The nanobody covers a face of a bacterial toxin where strands bearing hydrophobic side chains are bordered by short helices and an acidic loop. All structures and outcomes here are computed from a model of the interface rather than measured.

The target sequence is MRELHQPARKHYQRDRLDDKAVLHAAEHVLNSRPLDDEDDPRRWLMIGVDPAGRLLEVVSLIFDDGYELIIHAMKARSQHLTDL

The starting binder is QVQLQESGGGLVQAGGSLRLSCAASGGSDSFFYMAWFRQAPGKAREFAAGIYDVRNYADYEDSVKGRFTISRDNAKNTMYLQMNSLKPEDTAVYYCAAIAYFSFLSLRDEDAYDYWGKGTQVTVSS

Computed backbone of the complex, before any changes:
């Protein structure tokens, strides 16, 4: 189960991202790495693609029972596109 | 203007217990993460325990694990630290800290935190 943390929604809506774009990017990940070692829950940084083809940076808090909470999202910088 | 105020510190014999409280005021949103840091005399301030705003999941520094219990009442905007089986080594000023939204830094890193209390002294005598 994946949900959106309300403070994260407030922030990315100012960046003109909607919930659908962020959730889509979280399901279409090109690269990811943990921000925390061996913790439950653990924060993961993901680079994903939204329906419009934009790259988004998304951070999810992932729990051992499979619950996922998106705590941060923003548009990825164009530098990541040149690295692909 | 967010303010954090600790209470519950004091002098206690080794093996005893104390409960610290941290009341948060002046903010419109809940804090993503709150933590207790402590600074023993002559030492750097170090992470002791932390807690998320969701599911009350907690993290503990190894030396306090099993003896300290962090908890949080989001309705009261208050965080607690129950300290049991206290040792002289637990003597320190205990600080409440909070992250408003998000940080890329480790949650054990004091630089991740936006707000700090003034601290409360805990002294454990042998």
């Amino acid at each position: 189960m994946r949900e959106l943390h309300q403070p994260a929604r407030k922030h990315y809506q100012r960046d003109r991202l909607d919930d659908k774009a962020v959730l889509h990017a979280a399901e279409h990940v090109l690269n990811s790495r943990p921000l925390d070692d061996e913790d439950d829950p653990r924060r993961w940084l993901m680079i994903g693609v939204d329906p419009a083809g934009r790259l988004l940076e998304v951070v999810s808090l992932i729990f051992d029972d499979g619950y996922e909470l998106i705590i941060h999202a923003m548009k990825a910088r164009s530098q990541h596109l040149t690295d692909l | 203007q967010v303010q954090l105020q600790e209470s519950g510190g004091g002098l206690v014999q080794a093996g005893g217990s104390l409960r610290l409280s941290c009341a948060a005021s002046g903010g419109s949103d809940s804090f993503f993460y709150m933590a207790w840091f402590r600074q023993a005399p002559g030492k750097a301030r170090e992470f002791a325990a932390g807690i998320y705003d969701v599911r009350n999941y907690a993290d503990y520094e190894d030396s306090v694990k099993g003896r300290f219990t962090i908890s949080r009442d989001n309705a009261k905007n208050t965080m607690y630290l129950q300290m049991n089986s206290l040792k002289p080594e637990d003597t320190a000023v205990y600080y409440c800290a909070a992250i408003a939204y998000f940080s890329f830094l480790s949650l054990r890193d004091e630089d991740a935190y936006d707000y700090w209390g003034k601290g409360t002294q805990v002294t454990v005598s042998s």

Numbering runs sequentially along each chain, without antibody conventions. Every substitution is in the binder, and each design is built on the best one so far, the incumbent, which stays unless beaten.

Set against the starting binder, p.Asp29Gln/p.Ser106Gln is predicted to be about equivalent. In CDR1, Gln29 gives up the salt bridge that aspartate makes with target Lys10. In CDR3, where serine only grazes target Arg43, the longer Gln106 hydrogen bonds to the backbone of target Leu35. Loss and gain may cancel, or neither may matter much.

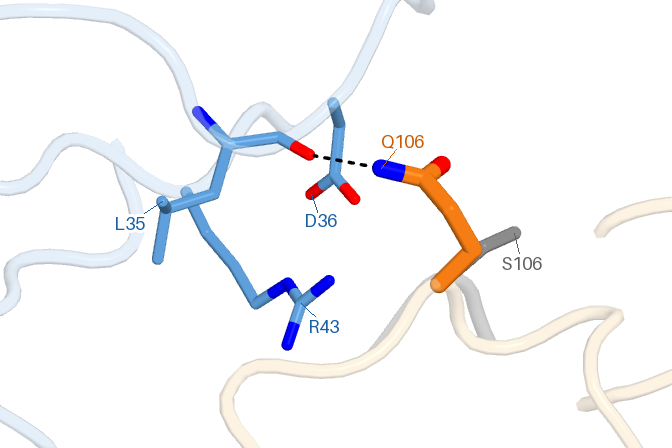
Binder p.Ser106Gln beside target Leu35, Asp36 and Arg43, with the old side chain gray, the new one orange and target residues blue. The close-ups each come from a single predicted structure, whose polar contacts are dashed; the text counts only contacts that most of the models share.

In this model, p.Phe32Val/p.Arg55Tyr/p.Phe102Leu appears to leave the binder far worse at binding. In the incumbent, Phe32 rests on target His5 and Ile71, and Phe102 on target Val59, Ile71 and His72, while Arg55 in CDR2 lies along target Phe63 and Tyr67 and pairs with Asp65. The variant cannot be placed reliably, so its contacts are unknown, but shrinking both rings and removing the charge plausibly costs too much.

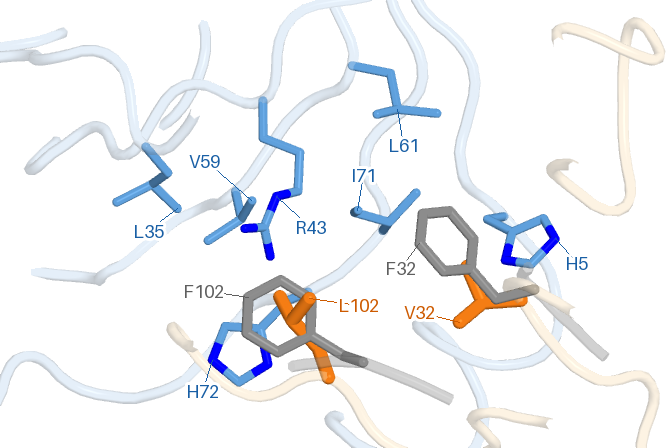
Binder p.Phe102Leu and p.Phe32Val near target His5, Val59, Ile71 and His72.

Against the incumbent, the p.Val54Thr/p.Tyr101Gln/p.Ser106Asp variant loses on predicted affinity. Thr54 still touches target Leu69, and Asp106 is as peripheral as the serine. The visible change is at 101, where tyrosine packs against target Pro7, Ala8, His11 and His72 and hydrogen bonds to His72. Glutamine reaches only His11, and a hydrogen bond there seems a poor exchange for a broad ring.

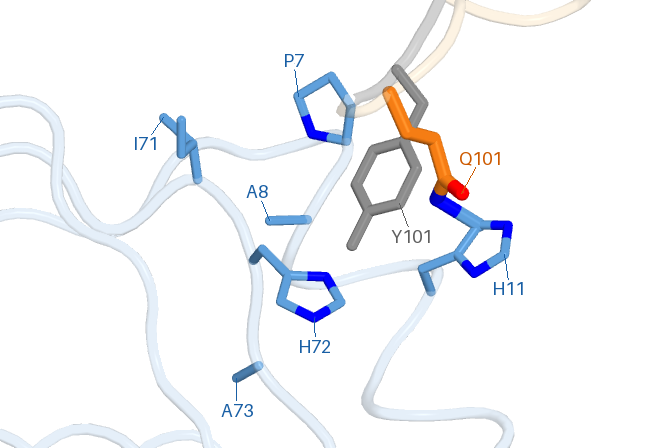
Binder p.Tyr101Gln among target Pro7, Ala8, His11 and His72.

The computed affinity of p.Tyr57Lys/p.Phe104Tyr is higher than the incumbent's. Lys57 keeps tyrosine's packing on target Pro41 and Phe63 and adds a salt bridge to Asp40 in the acidic loop. Position 104 trades the greasy target Leu35 and Leu45 for a polar patch, where the tyrosine hydrogen bonds to target Glu57, His72 and Arg77 and packs against His80. Either could explain the gain, and both are carried forward.

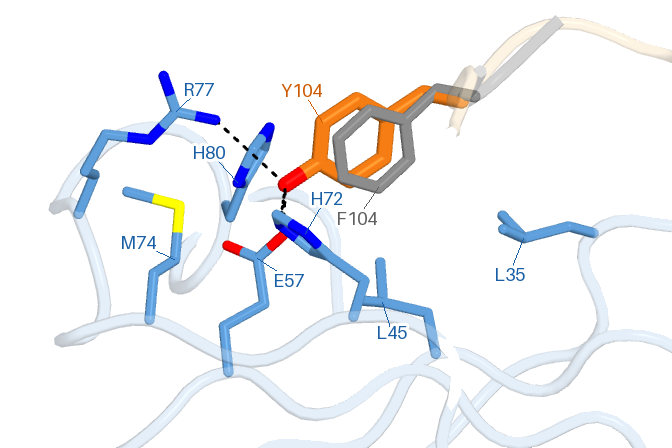
Binder p.Phe104Tyr with target Leu35, Leu45, Glu57, His72, Arg77 and His80.

For p.Tyr52Leu/p.Tyr104Phe/p.Leu105Arg versus the incumbent, the prediction is worse. Leu52 keeps tyrosine's contacts with target Pro41 and Leu61 and adds Phe63, and Arg105 preserves the backbone hydrogen bond to target Arg43. Phe104 returns to the target's leucines and forfeits its hydrogen bonds, which suggests that the hydroxyl is useful, though it is not tested alone.

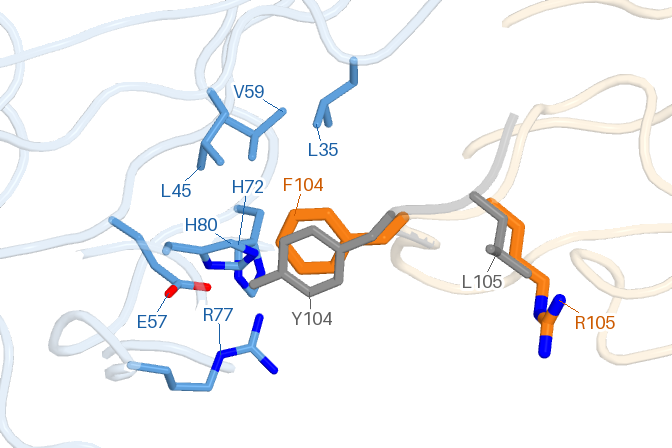
Binder p.Tyr104Phe and p.Leu105Arg near target Leu35, Leu45, Glu57 and Arg77.

The model suggests that p.Tyr101Gly/p.Tyr104Trp/p.Asp109Ser leaves the binder worse at binding. Glycine vacates the site between target His11 and His72. Trp104 packs on target Leu35, Leu45, Val59 and His80 but makes none of tyrosine's hydrogen bonds, and position 109 makes no lasting contact either way. Extra bulk at 104 apparently cannot cover these losses.

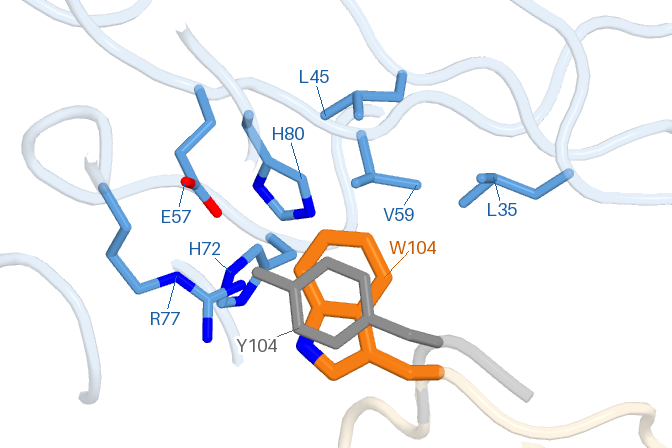
Binder p.Tyr104Trp near target Leu35, Leu45, Glu57, Val59 and His80.

Compared with the incumbent, p.Lys57Ile/p.Tyr101Leu/p.Leu107Arg loses heavily on modelled affinity. Ile57 keeps its hydrophobic contacts but cannot pair with target Asp40, and Leu101 touches only target His11. Arg107, like the leucine it replaces, lies against target Arg43, now bringing positive charges together. Each is a plausible contributor.

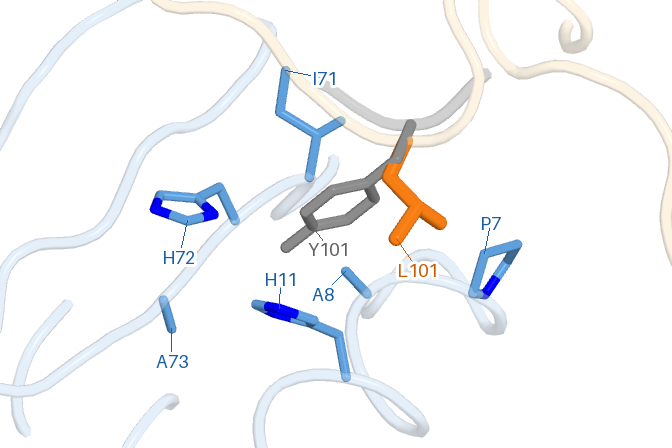
Binder p.Tyr101Leu facing target Pro7, Ala8, His11 and His72.

The expected affinity of p.Tyr101Asp/p.Leu105Met is lower than the incumbent's. Met105 retains the bond to target Arg43, as one would expect of a backbone interaction. Asp101 hydrogen bonds to target His11 but abandons Pro7, Ala8 and His72, making the missing ring the likelier cause.

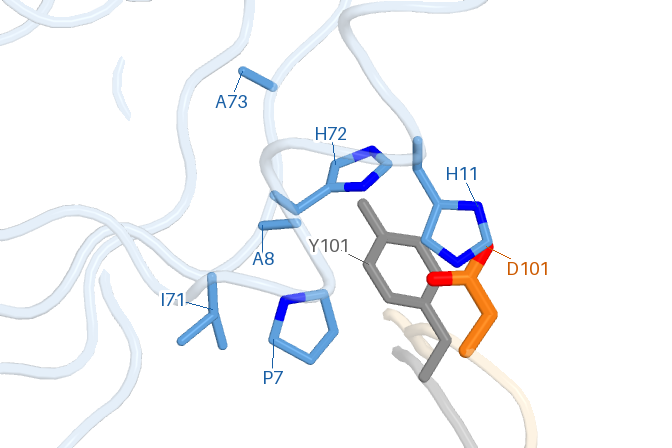
Binder p.Tyr101Asp beside target Pro7, Ala8, His11 and His72.

With p.Arg55Val/p.Tyr101Asn/p.Leu107Gln, the computed result is far worse than the incumbent. Val55 still meets target Phe63 but loses Tyr67 and the Asp65 salt bridge. Asn101 finds no stable partner, while Gln107 stays against target Arg43. Weakening CDR2 and CDR3 together may explain the size of the drop.

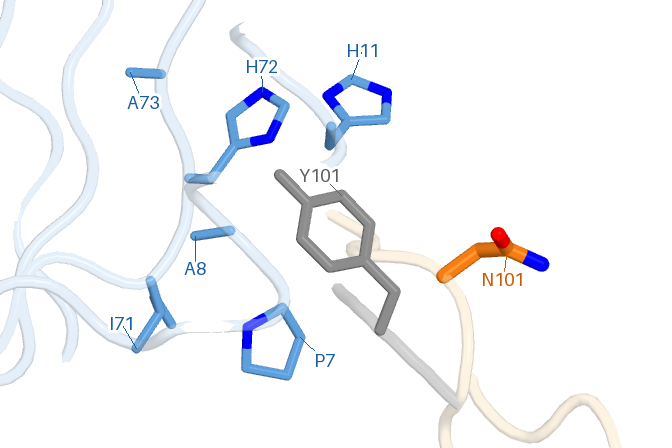
Binder p.Tyr101Asn with target Pro7, Ala8, His11 and His72.

In this model, p.Tyr101Phe/p.Phe102Leu/p.Ser106Asp appears to make binding much weaker. No dependable binding geometry emerges, so there are no new contacts to read. Chemically, Phe101 lacks the hydroxyl available to bond with target His72, Leu102 offers less surface to target Val59 and Ile71, and Asp106 adds charge near the acidic loop. Their shares cannot be separated.

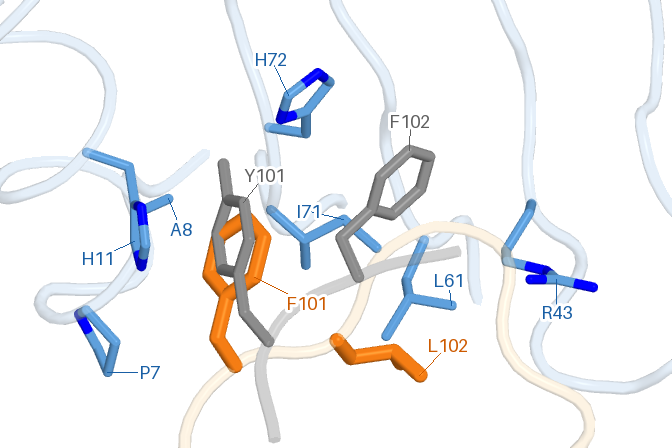
Binder p.Tyr101Phe and p.Phe102Leu around target His11, Ile71 and His72.

Against the incumbent, p.Arg55Phe/p.Tyr104Asp loses on predicted affinity. Phe55 preserves the packing on target Phe63 and Tyr67 but not the salt bridge to Asp65. Asp104 pairs with target Arg77 and hydrogen bonds to His80, yet gives up Glu57 and His72. A new salt bridge need not repay what it displaces.

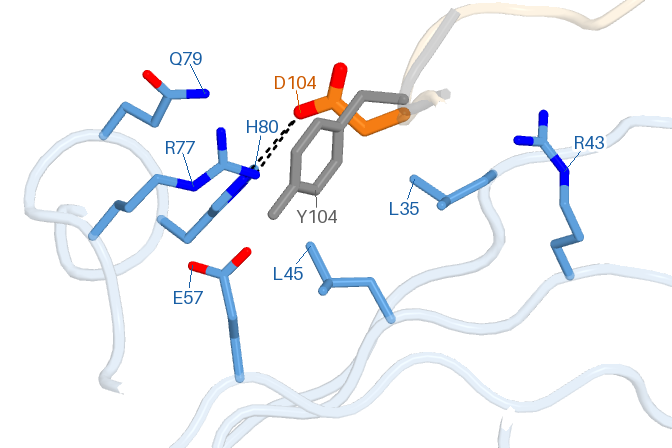
Binder p.Tyr104Asp near target Glu57, Arg77 and His80.

The modelled affinity of p.Tyr52Asp/p.Asp53Tyr/p.Ser106Arg is far below the incumbent's. Asp52 leaves target Pro41 and Leu61, a hydrophobic spot ill suited to a carboxylate, and Tyr53 loses aspartate's hydrogen bond to target His5. CDR2 seems to slip, since Arg55 moves from target Phe63 and Asp65 to Asp36 and Pro41. A salt bridge from Arg106 to target Asp37 does not rescue the design.

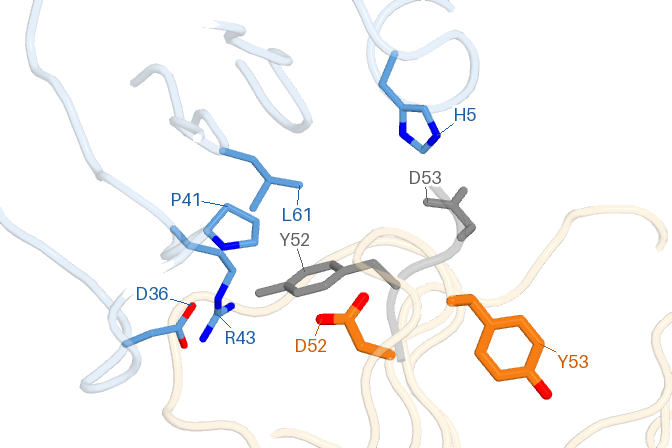
Binder p.Tyr52Asp and p.Asp53Tyr near target His5, Pro41 and Leu61.

For p.Asp59Ile/p.Leu105Gly/p.Leu107Asn versus the incumbent, the prediction is better. The binder's Asp59 sits close to target Glu38, and isoleucine removes that pairing of like charges while barely brushing the loop. Gly105 keeps the backbone bond to target Arg43, and Asn107 touches Arg43 more lightly than leucine. Elsewhere, Phe32 gains target His5 and Leu61, and Val54 gains target Phe63. Relief of repulsion is a reasonable but unproven explanation, and all three substitutions are carried forward.

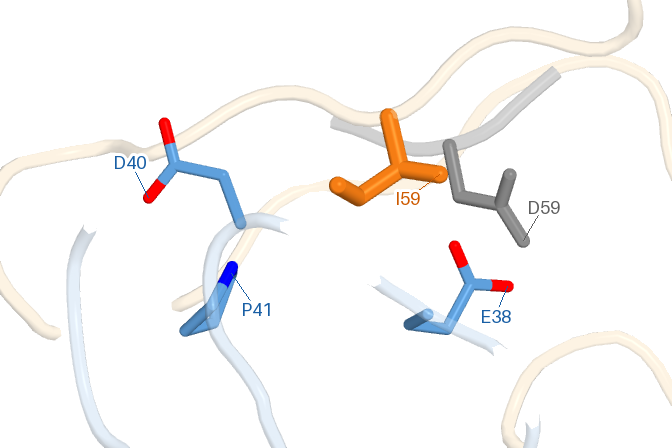
Binder p.Asp59Ile beside target Glu38, Asp40 and Pro41.

The model suggests that p.Arg55Gly/p.Lys57Tyr/p.Arg108Lys leaves the binder far worse at binding. Gly55 loses all of arginine's contacts, and Tyr57 packs on target Pro41 and Phe63 without the Asp40 salt bridge. Position 108 switches its salt bridge from target Glu38 to Asp39. Stripping both positive side chains from CDR2 looks the more probable cause.

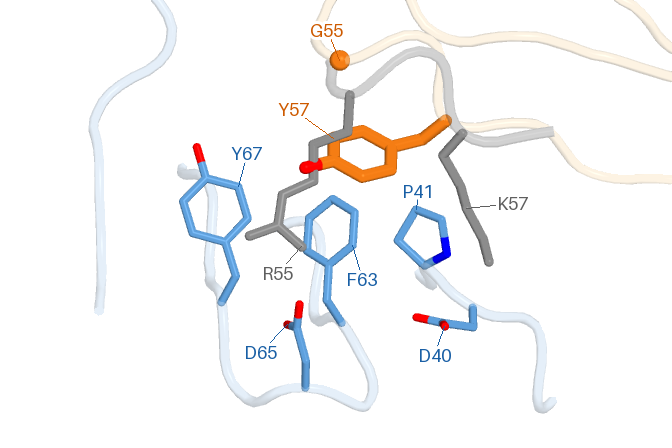
Binder p.Lys57Tyr and p.Arg55Gly with target Asp40, Phe63, Asp65 and Tyr67.

Measured against the incumbent in the model, p.Tyr52Glu/p.Tyr101Leu/p.Asn107Gly loses badly on predicted affinity. Glu52, like aspartate before it, fails to engage target Pro41 and Leu61, and Leu101 again reaches only target His11. Gly107 sheds contacts that were already faint. The neighbouring Asp53 also loses its bond to target His5, so removing the tyrosines may loosen more than their own sites.

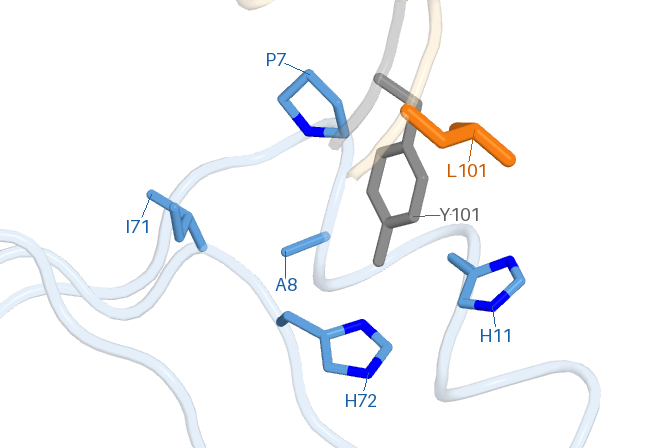
Binder p.Tyr101Leu among target Pro7, Ala8, His11 and His72.

The computed affinity of p.Lys57Gly/p.Phe102Tyr/p.Tyr104Asn is lower than the incumbent's. Gly57 loses target Asp40 and only skims Pro41 and Phe63. Tyr102 keeps target Val59, Ile71 and His72 but drops Leu35, which phenylalanine reaches in the incumbent. Asn104, though polar, holds no steady contact and is presumably too short to reach target Glu57.

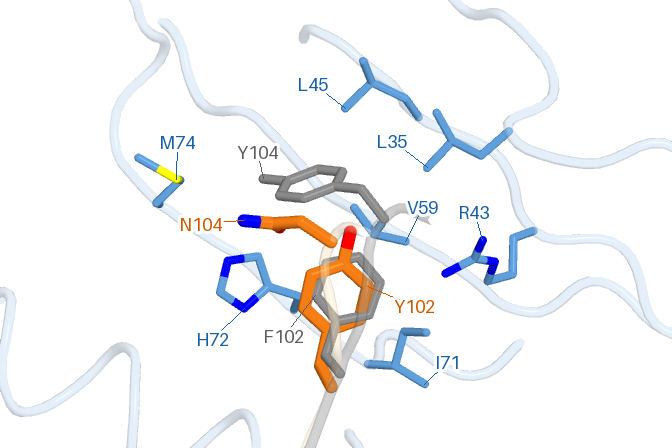
Binder p.Phe102Tyr and p.Tyr104Asn near target Leu35, Val59, Ile71 and His72.

With p.Ile99Gln/p.Ala100Glu/p.Arg108Lys, the computed result is better than the incumbent. Positions 99 and 100 in CDR3 make no lasting target contact before or after, and Lys108 gives up arginine's salt bridge to target Glu38. That glutamate instead hydrogen bonds to Tyr52 and packs against both Tyr52 and Ile59. The effect may be indirect, as the substituted residues' own contacts do not explain it. All three are carried forward.

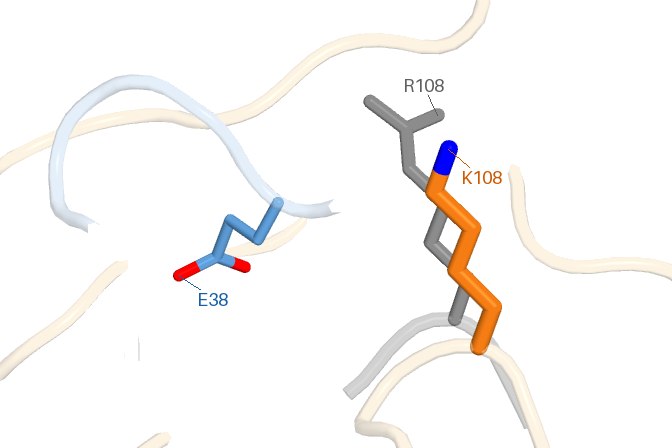
Binder p.Arg108Lys near target Glu38.

In this model, p.Phe32Trp/p.Tyr101Ala/p.Phe102Leu appears to leave the binder far worse at binding. Trp32 keeps target Leu61 and Ile71 but loses His5, Ala101 loses everything tyrosine touches, and Leu102 no longer reaches target Leu35. Target Glu38 also leaves Tyr52 and pairs with Lys108. Thinning the adjacent aromatics of CDR3 is probably much of the cost.

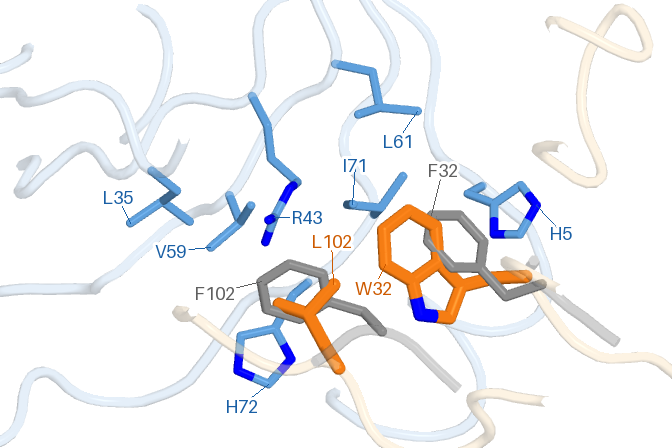
Binder p.Phe102Leu and p.Phe32Trp with target His5, Leu35, Leu61 and Ile71.

Against the incumbent, p.Phe32Leu/p.Tyr52Leu loses by a wide margin on predicted affinity. Leu32 retains target His5 and Ile71 but falls short of Leu61. Leu52 packs on target Pro41, Leu61 and Phe63 but cannot hydrogen bond to Glu38, which also loses its contact with Ile59. Hydrophobicity alone seems not to replace this pair of rings.

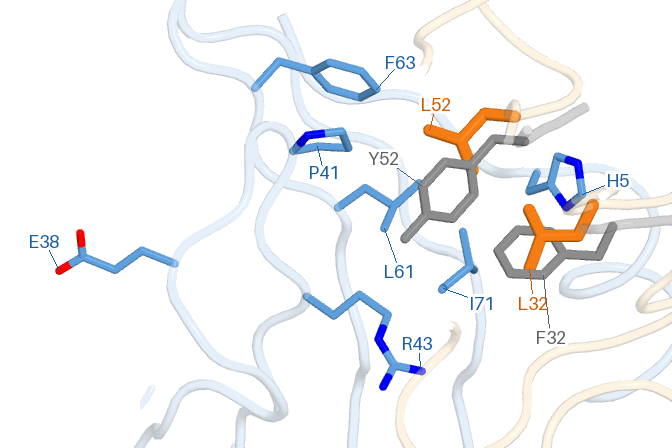
Binder p.Tyr52Leu and p.Phe32Leu near target Glu38, Pro41, Leu61 and Ile71.

The best design overall carries p.Tyr57Lys/p.Asp59Ile/p.Ile99Gln/p.Ala100Glu/p.Phe104Tyr/p.Leu105Gly/p.Leu107Asn/p.Arg108Lys. It is predicted to bind far better than the starting nanobody, with a confidently modelled interface.

Its sequence is QVQLQESGGGLVQAGGSLRLSCAASGGSDSFFYMAWFRQAPGKAREFAAGIYDVRNKAIYEDSVKGRFTISRDNAKNTMYLQMNSLKPEDTAVYYCAAQEYFSYGSNKDEDAYDYWGKGTQVTVSS

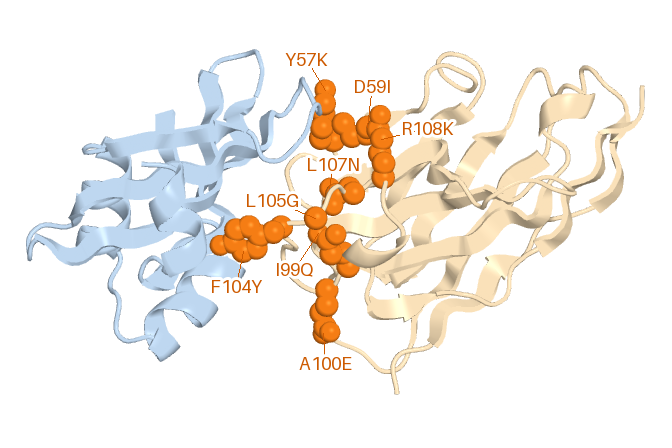
The whole final complex, with the target pale blue, the binder pale orange and side chains that differ from the start as orange spheres.

Since substitutions always come in groups, the preferences at single positions are inferences. The predictions favor an aromatic core, with binder Phe32 and Phe102 over the target's hydrophobic strands and binder Tyr52 spanning target Leu61, Pro41 and Glu38. They also favor tyrosines at 101 and 104, where a ring can both pack and hydrogen bond, to target His72 and Glu57 respectively. Every design that replaces one of these five residues fares worse in the model.

Around that core, the predictions favor long positive side chains at binder 55 and 57, which lie across target Phe63 and pair with Asp65 and Asp40, and a neutral residue at binder 59. Binder Asp53 and Val54 add contacts to target His5 and Leu69. Binder positions 103 and 105 hold target Arg43 through backbone hydrogen bonds, and glycine suffices at 105. The model argues against shrinking the core rings, placing acids at binder 52 or near target Glu38, putting positive charge against target Arg43, and trading a well-packed ring for an isolated polar contact.